Minibinder variants against a response regulator

The target was a response regulator, or possibly one domain of it. Its binding site combined an exposed strand, whose backbone was open to hydrogen bonding, with neighbouring helices and loops that carried hydrophobic and acidic side chains.

Target sequence: MTRVMIVDDSEESRLLLKDFLLAHNHDVVGEASDGIEAIEKYYSIKPELIFLDLVMPNLDGLSVLKKIRSQDHSSKIIVITGNDDQNIFNECTKLGVLAFLIKPFNLNDVLDIIYFSNEITLMK

Starting minibinder, 92 residues: GPRRFGMFDLLRALGDPLAYGDSRPGTLIDPALVDEARALKARLPDAPDPEELFERFLRRFRAAVDREREAKSARGERLRFRDYAPLVDVFR

Predicted complex (target, then binder):
Amino acid sequence: MTRVMIVDDSEESRLLLKDFLLAHNHDVVGEASDGIEAIEKYYSIKPELIFLDLVMPNLDGLSVLKKIRSQDHSSKIIVITGNDDQNIFNECTKLGVLAFLIKPFNLNDVLDIIYFSNEITLMK
Amino acid sequence: GPRRFGMFDLLRALGDPLAYGDSRPGTLIDPALVDEARALKARLPDAPDPEELFERFLRRFRAAVDREREAKSARGERLRFRDYAPLVDVFR
């Protein structure tokens, strides 16, 4: 149902999330393993929802977020991160991310995020 | 059709990006709020003004969230979905 893009440098993490999303009737329309690829694919694919891991080689996820937000303030972005970096949390919040997915997480957290992201949009 | 009262109104009242998956120990929501939510849900179908009844609950909920946000911010913490899941589940 939801057109999802996954940005994470870990092939194993991407595959696990992708298989879970597909099993729950969500369409994984794109994947990227680094920030440069992420930006290029974001503009060509125009996903509804993006899972964005902040820690990546080459161009980190915070830089990707800033680049996207320089031109698009409406896309739904879920930040995947470790715990306890309040400065990163605050900066992402100022950049209008929809939610944070804190490692370690279970796959039911992913379903809750997607469900709520769709309902929040309908209420706006 | 009738207005759907529920968890999306609660999520809007929280107002932030929430954290999901954070398994660190934390404060679960006050059980009294969950009991109030259950009582409210039981009353809504027969209420003469269900929208006003629900809005009064949302005001109390927003006030509780604001107090918790202030307390968590003082500790360098953030609001988590899991702290509110029991209340959200009432309206799920």

All structures and binding effects described here were computed predictions, and none was measured. Each step made one or two substitutions in the parent sequence, meaning the best design up to that point, and was compared with it.

Step 1. Binder Leu11 to His and Arg24 to Tyr, against the parent sequence: predicted to be worse. Leu11, in the binder's first helix, had rested against target Phe116, while loop residue Arg24 had only grazed target Asn83 and Asp84. The variant could not be placed reliably on the target. A polar histidine may have suited the phenyl ring less well than leucine, but the two substitutions were not separated.

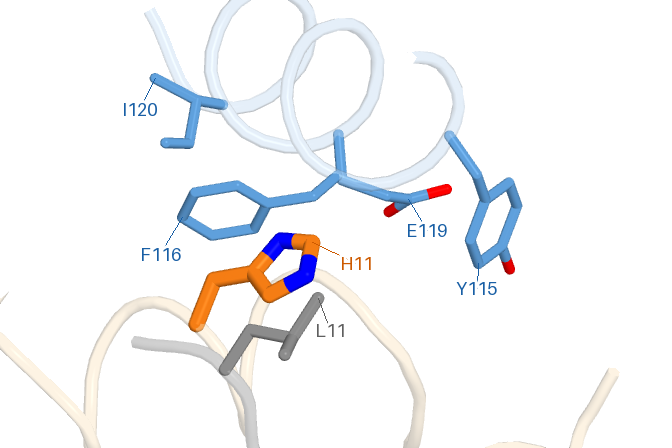
Leu11 to His near target Tyr115, Phe116, Glu119 and Ile120, with the old side chain gray, the new one orange and target residues blue. Here and below, any dashes link polar atoms that lie close in one sampled model; only those that persist from model to model count as bonds in the text.

Step 2. Binder Phe8 to Ala and Arg12 to Tyr amounted to a predicted improvement. Both lay in the first helix. Phe8 had touched target Tyr115, Glu119 and Met123, of which Ala8 kept only Glu119. Arg12 had reached only target Met123, whereas Tyr12 also met Ile120 and Lys124. Binder Asp9 and Leu11 gained contacts with target Met123 and Ile120 respectively, and binder Arg78 formed a salt bridge with target Asp84, although binder Met7 left target Tyr115. Less bulk at position 8 and an aromatic ring at 12 may together have seated the helix better. Both substitutions were carried forward.

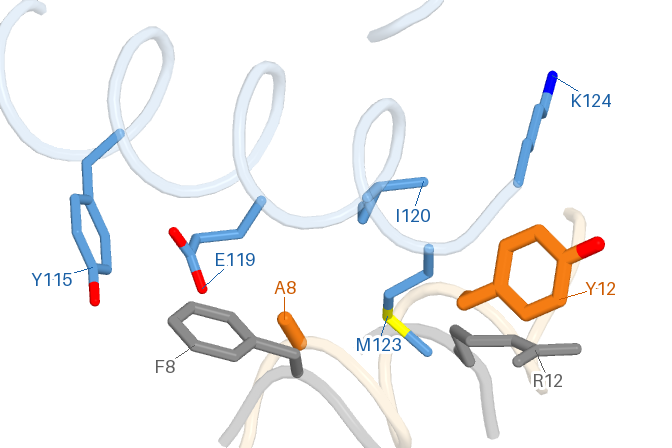
Phe8 to Ala and Arg12 to Tyr, with target Tyr115, Glu119, Ile120, Met123 and Lys124.

Step 3. In the binder variant Leu18 to Arg, modelled recognition of the target was far poorer. Leu18, in the loop after the first helix, had shared a backbone hydrogen bond with target Phe100, and the variant had no dependable binding geometry. That bond did not itself require leucine, so the long, charged side chain may have disturbed the loop that presented it.

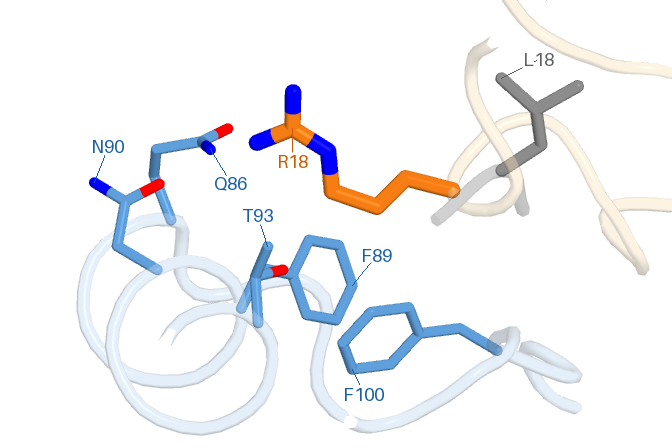
Leu18 to Arg, with target Gln86, Phe89, Asn90, Thr93 and Phe100.

Step 4. With Asp9 to Leu and Ala19 to Leu, the design was predicted to be a much weaker binder than the parent sequence. Asp9 in the first helix had touched target Met123, and Ala19 in the loop had lain against target Ile102. Neither leucine could be positioned with confidence. Crowding beside the target strand was one possible cause, and loss of the helix's charged aspartate another.

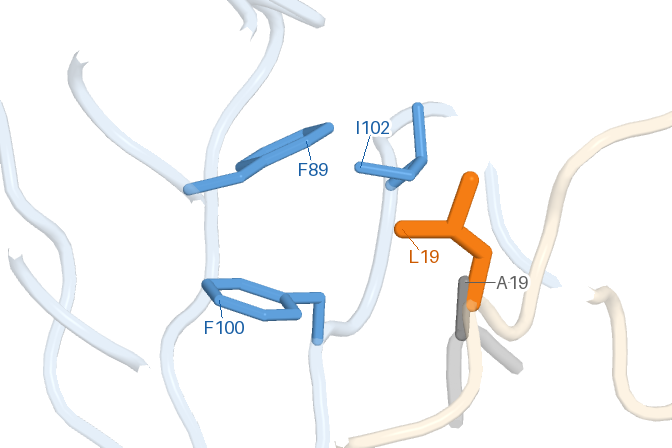
Ala19 to Leu, with target Phe89, Phe100 and Ile102.

Step 5. When the binder took on Ala8 to Leu, its engagement with the target was expected to be impaired. Leucine kept the contact with target Glu119 and added Met123, but binder Asp9 lost target Met123 and binder Leu11 lost target Ile120. Both lost contacts had appeared in step 2, which suggested that a bulky residue at position 8 held the rest of the helix away. Alanine stayed.

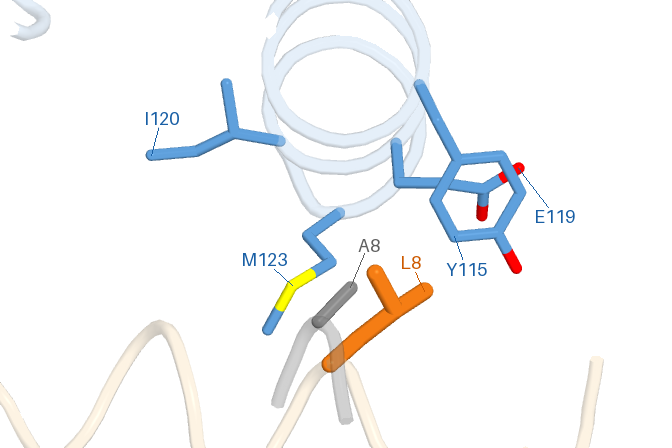
Ala8 to Leu, with target Tyr115, Glu119, Ile120 and Met123.

Step 6. With Asp16 to Asn and Asp89 to Trp, the binder was predicted to bind more avidly. Neither aspartate had made a lasting target contact. Asn16, in the loop, now touched target Ile120, while Trp89, in the fourth helix, lay against target Tyr115 and Phe116 and hydrogen-bonded to Asp112. Binder Met7 gained target Tyr115 and Glu119, and binder Ala19 lost target Ile102. An indole offers both an aromatic face and a hydrogen-bond donor, and removing negative charges may also have helped near this acidic helix. Neither substitution was tested alone, and both joined the parent sequence.

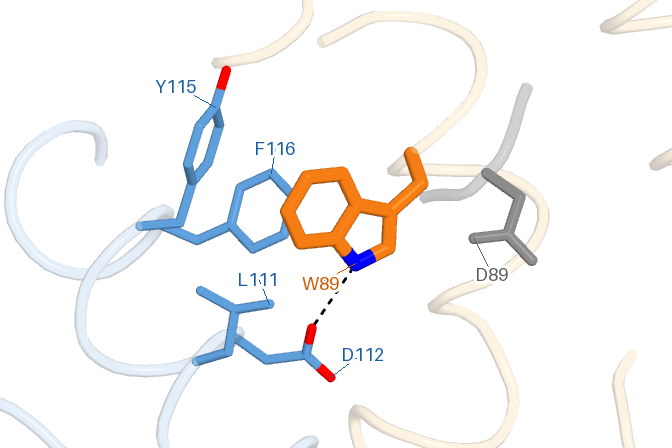
Asp89 to Trp, with target Leu111, Asp112, Tyr115 and Phe116.

Step 7. Binder Arg82 to Gln, against the parent sequence: computed to be far worse. Arg82, in the fourth helix, had formed a salt bridge with target Asp109, whereas the shorter, neutral glutamine found no stable partner. The salt bridge from binder Arg24 to target Asp84 also disappeared, as did the contact of binder Phe81 with target Asp112. The charge pair appeared to help anchor this side of the binder.

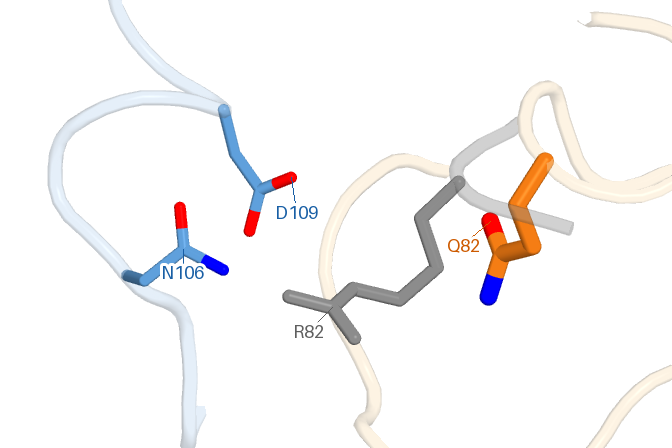
Arg82 to Gln, with target Asn106 and Asp109.

Step 8. Binder Arg4 to His and Pro17 to Met added up to a large predicted setback. Arg4, near the amino terminus, had only brushed target Tyr115, but loop residue Pro17 had nestled among target Thr93, Val97 and Phe100. The modelled complex became too uncertain to read. Flexible methionine may have failed to hold the loop as the compact proline ring did, though a contribution from His4 could not be excluded.

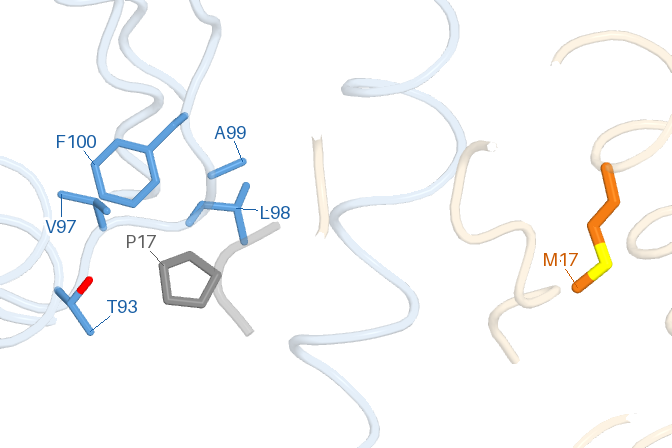
Pro17 to Met, with target Thr93, Val97, Leu98, Ala99 and Phe100.

Step 9. In the binder variant with Arg4 to Leu and Phe81 to Leu, predicted recognition was far poorer. Arg4 had made only glancing contact with target Tyr115, while Phe81, in the fourth helix, had pressed against target Asp112 and Phe116. No reliable arrangement emerged. Leucine may have been unable to replace the broad ring at position 81, although Arg4 had again changed alongside.

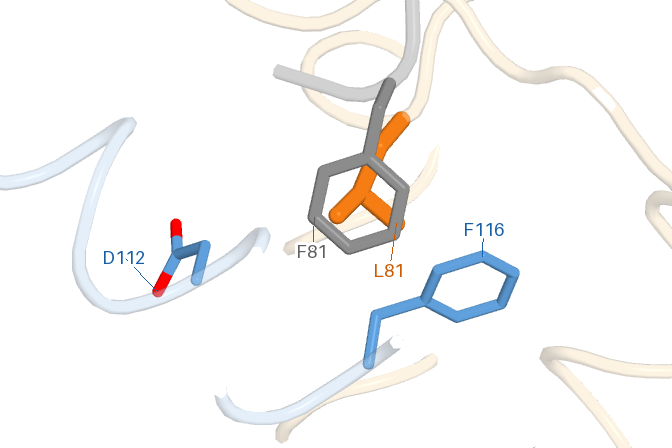
Phe81 to Leu, with target Asp112 and Phe116.

Step 10. As a variant of the parent sequence, Arg82 to Phe with Val88 to Ala was modelled as a much weaker binder. These fourth-helix residues had supplied the salt bridge to target Asp109 and a hydrophobic contact with target Phe116, respectively. The variant's placement was unresolved. Losing the positive charge fitted the result of step 7, and the smaller alanine may also have left Phe116 less covered.

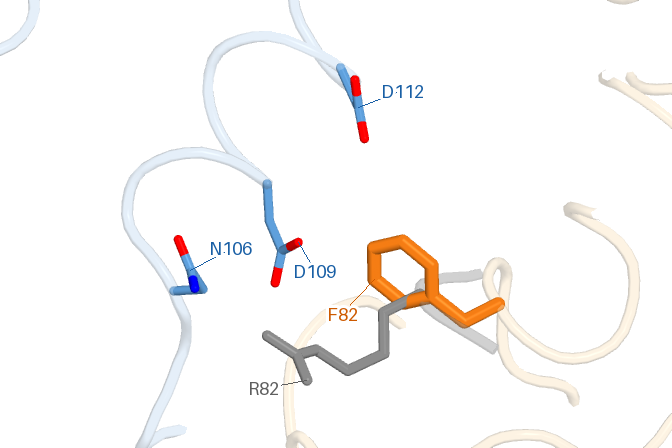
Arg82 to Phe, with target Asn106, Asp109 and Asp112.

Step 11. Once the binder took on Arg24 to Val and Arg78 to Asp, its predicted engagement was severely impaired. Both sat in loops. Arg24 had paired with target Asp84 and touched Pro104, and Arg78 had lain against target Phe89. The new contacts could not be established. Removing two positive charges and adding a negative one plausibly suited the region around Asp84 poorly.

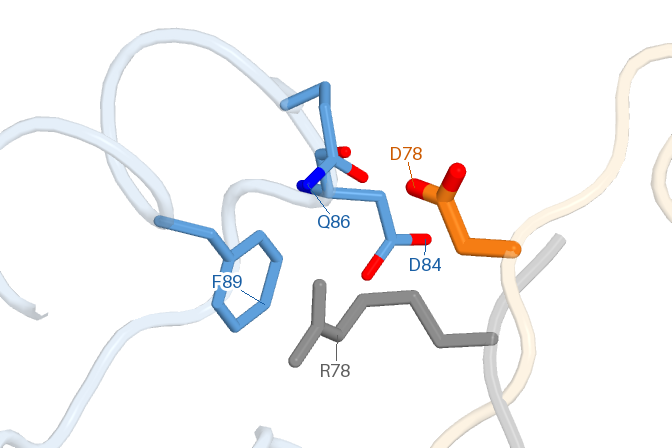
Arg78 to Asp, with target Asp84, Gln86 and Phe89.

Step 12. With Leu11 to Trp, the binder was expected to bind far less avidly. Leucine had contacted target Phe116, Glu119 and Ile120, and tryptophan exchanged Glu119 for Leu98. Binder Pro17 gained target Ala99, but hydrogen bonds were lost from binder Ser23 to the backbone of target Pro104 and from binder Trp89 to target Asp112. The larger ring seemed to shift the binder, so hydrophobicity alone was apparently not enough here.

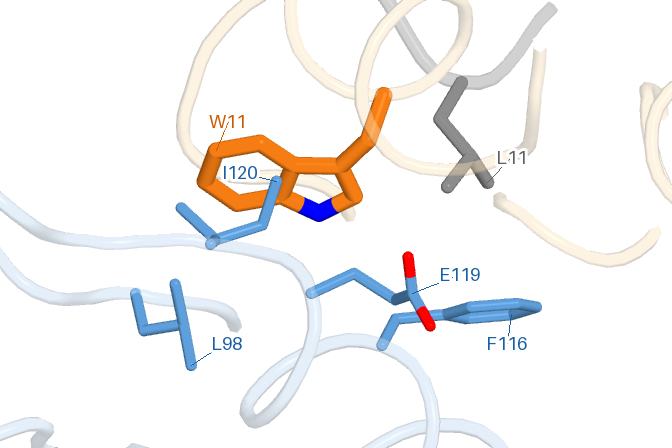
Leu11 to Trp, with target Leu98, Phe116, Glu119 and Ile120.

Step 13. Binder Tyr12 to Ile and Tyr20 to Val, against the parent sequence: predicted to be far worse. Ile12 lost the tyrosine's contact with target Met123. In the loop, Val20 kept the backbone hydrogen bonds to target Phe100 and Ile102 and the contact with Ile113, but gave up Ala99 and Asp112 while gaining Asp109. Binder Ser23 also lost its hydrogen bonding to target Pro104. Strand pairing thus survived, suggesting that the reach of one or both aromatic side chains mattered.

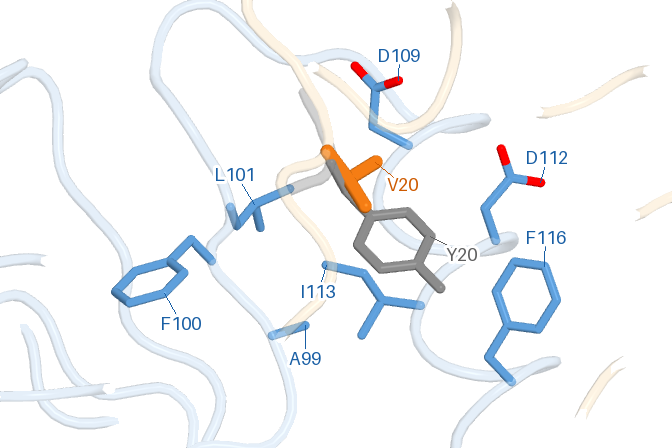
Tyr20 to Val, with target Ala99, Phe100, Asp109, Asp112, Ile113 and Phe116.

Step 14. Binder Gly15 to Tyr and Arg78 to Thr came out as a large computed setback. Gly15, just after the first helix, had had no consistent target contact, and Arg78 had touched target Phe89. The variant settled into no trustworthy position, and the contacts did not explain why. Glycine may have allowed a turn that tyrosine resisted, but its role was not isolated.

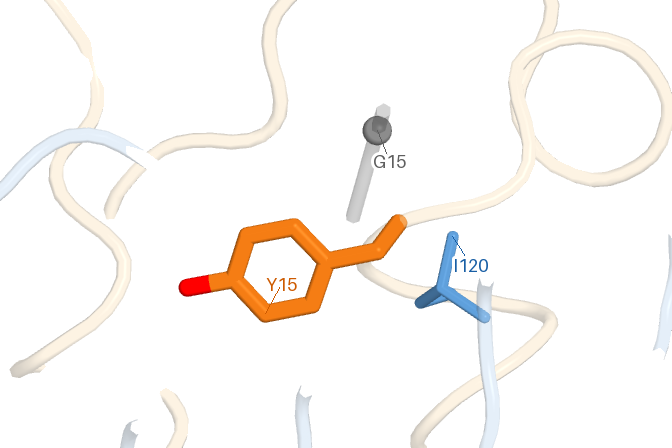
Gly15 to Tyr, with target Ile120.

Step 15. In the binder variant with Asn16 to Tyr and Phe81 to Ile, modelled recognition was far poorer. Asn16 had touched target Ile120, and Phe81 had met target Asp112 and Phe116. Where their replacements sat remained uncertain. As in step 9, an aliphatic residue at position 81 accompanied a large loss, hinting at a need for the ring, though added bulk at position 16 could also have been responsible.

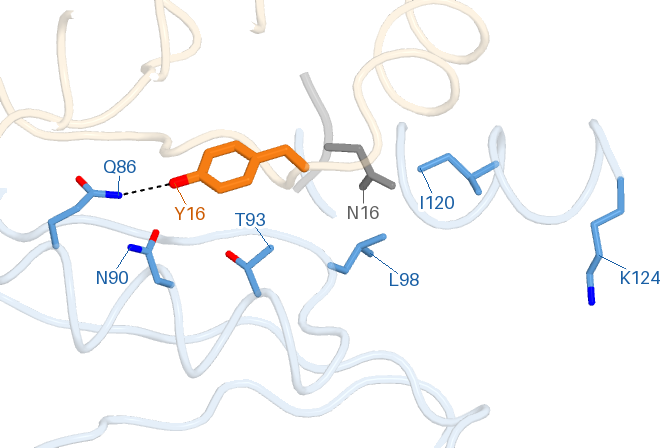
Asn16 to Tyr, with target Thr93, Leu98, Ile120 and Lys124.

Step 16. When the binder took on Arg78 to Pro, its engagement was predicted to be enhanced. Proline kept this loop's contact with target Phe89 and added Phe100. Binder Asn16, Pro17 and Ala19 gained target Leu98, Ala99 and Ile102 respectively, although binder Ser23 lost its hydrogen bonding to target Pro104 and binder Leu11 lost target Glu119. A compact, rigid, nonpolar ring probably suited the two phenylalanines and let the binder settle along the strand. The substitution was kept.

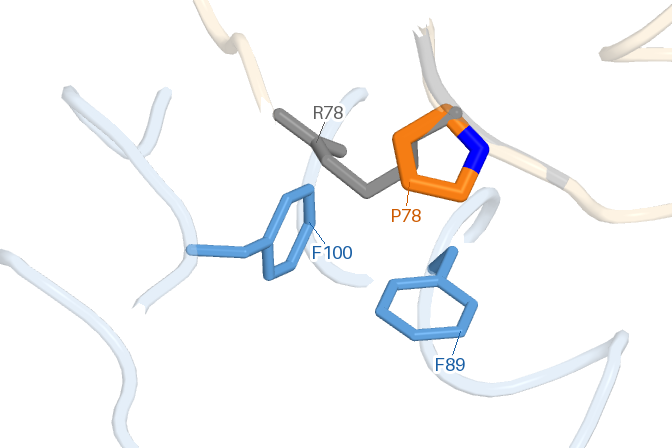
Arg78 to Pro, with target Phe89 and Phe100.

The best design of the series combined Phe8 to Ala, Arg12 to Tyr, Asp16 to Asn, Arg78 to Pro and Asp89 to Trp. Its predicted binding ranked far above that of the start, and its interface was modelled with confidence.

Final sequence: GPRRFGMADLLYALGNPLAYGDSRPGTLIDPALVDEARALKARLPDAPDPEELFERFLRRFRAAVDREREAKSARGEPLRFRDYAPLVWVFR

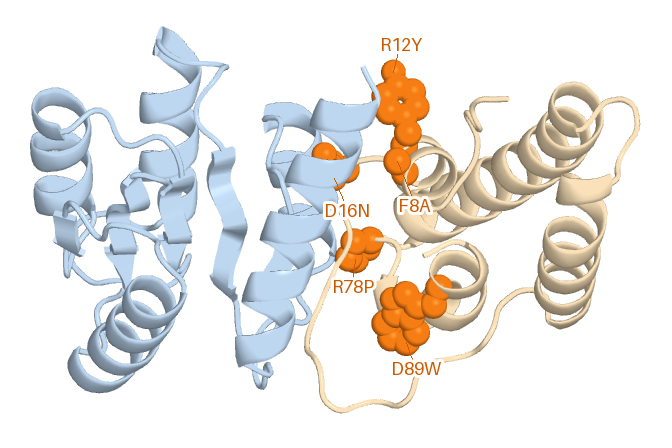
The final complex, with the target pale blue, the binder pale orange and the side chains that differ from the start as orange spheres.

Overall, the predictions favored a binder loop that paired its backbone with target Phe100 and Ile102 through Leu18 and Tyr20, with compact Pro17 and Ala19 alongside. Against the target helix from Tyr115 to Met123, they favored a small residue at binder position 8, a medium-sized hydrophobic one at 11 and, on the evidence of paired substitutions, tyrosine at 12. Proline at binder position 78 suited target Phe89 and Phe100, and an aromatic ring at 81 appeared to suit target Phe116. Binder Arg82 was also favored, as was Trp89 together with Asn16, although neither Arg82 nor Trp89 was among the final model's steady contacts.

The clearest things to avoid in the binder, according to the predictions, were extra bulk at positions 8 and 11, arginine at 18 and loss of the positive charge at 82. Replacing Gly15, Pro17, Ala19, Tyr20, Arg24 or Phe81 also looked unfavorable, with less certainty because each was changed only alongside another residue.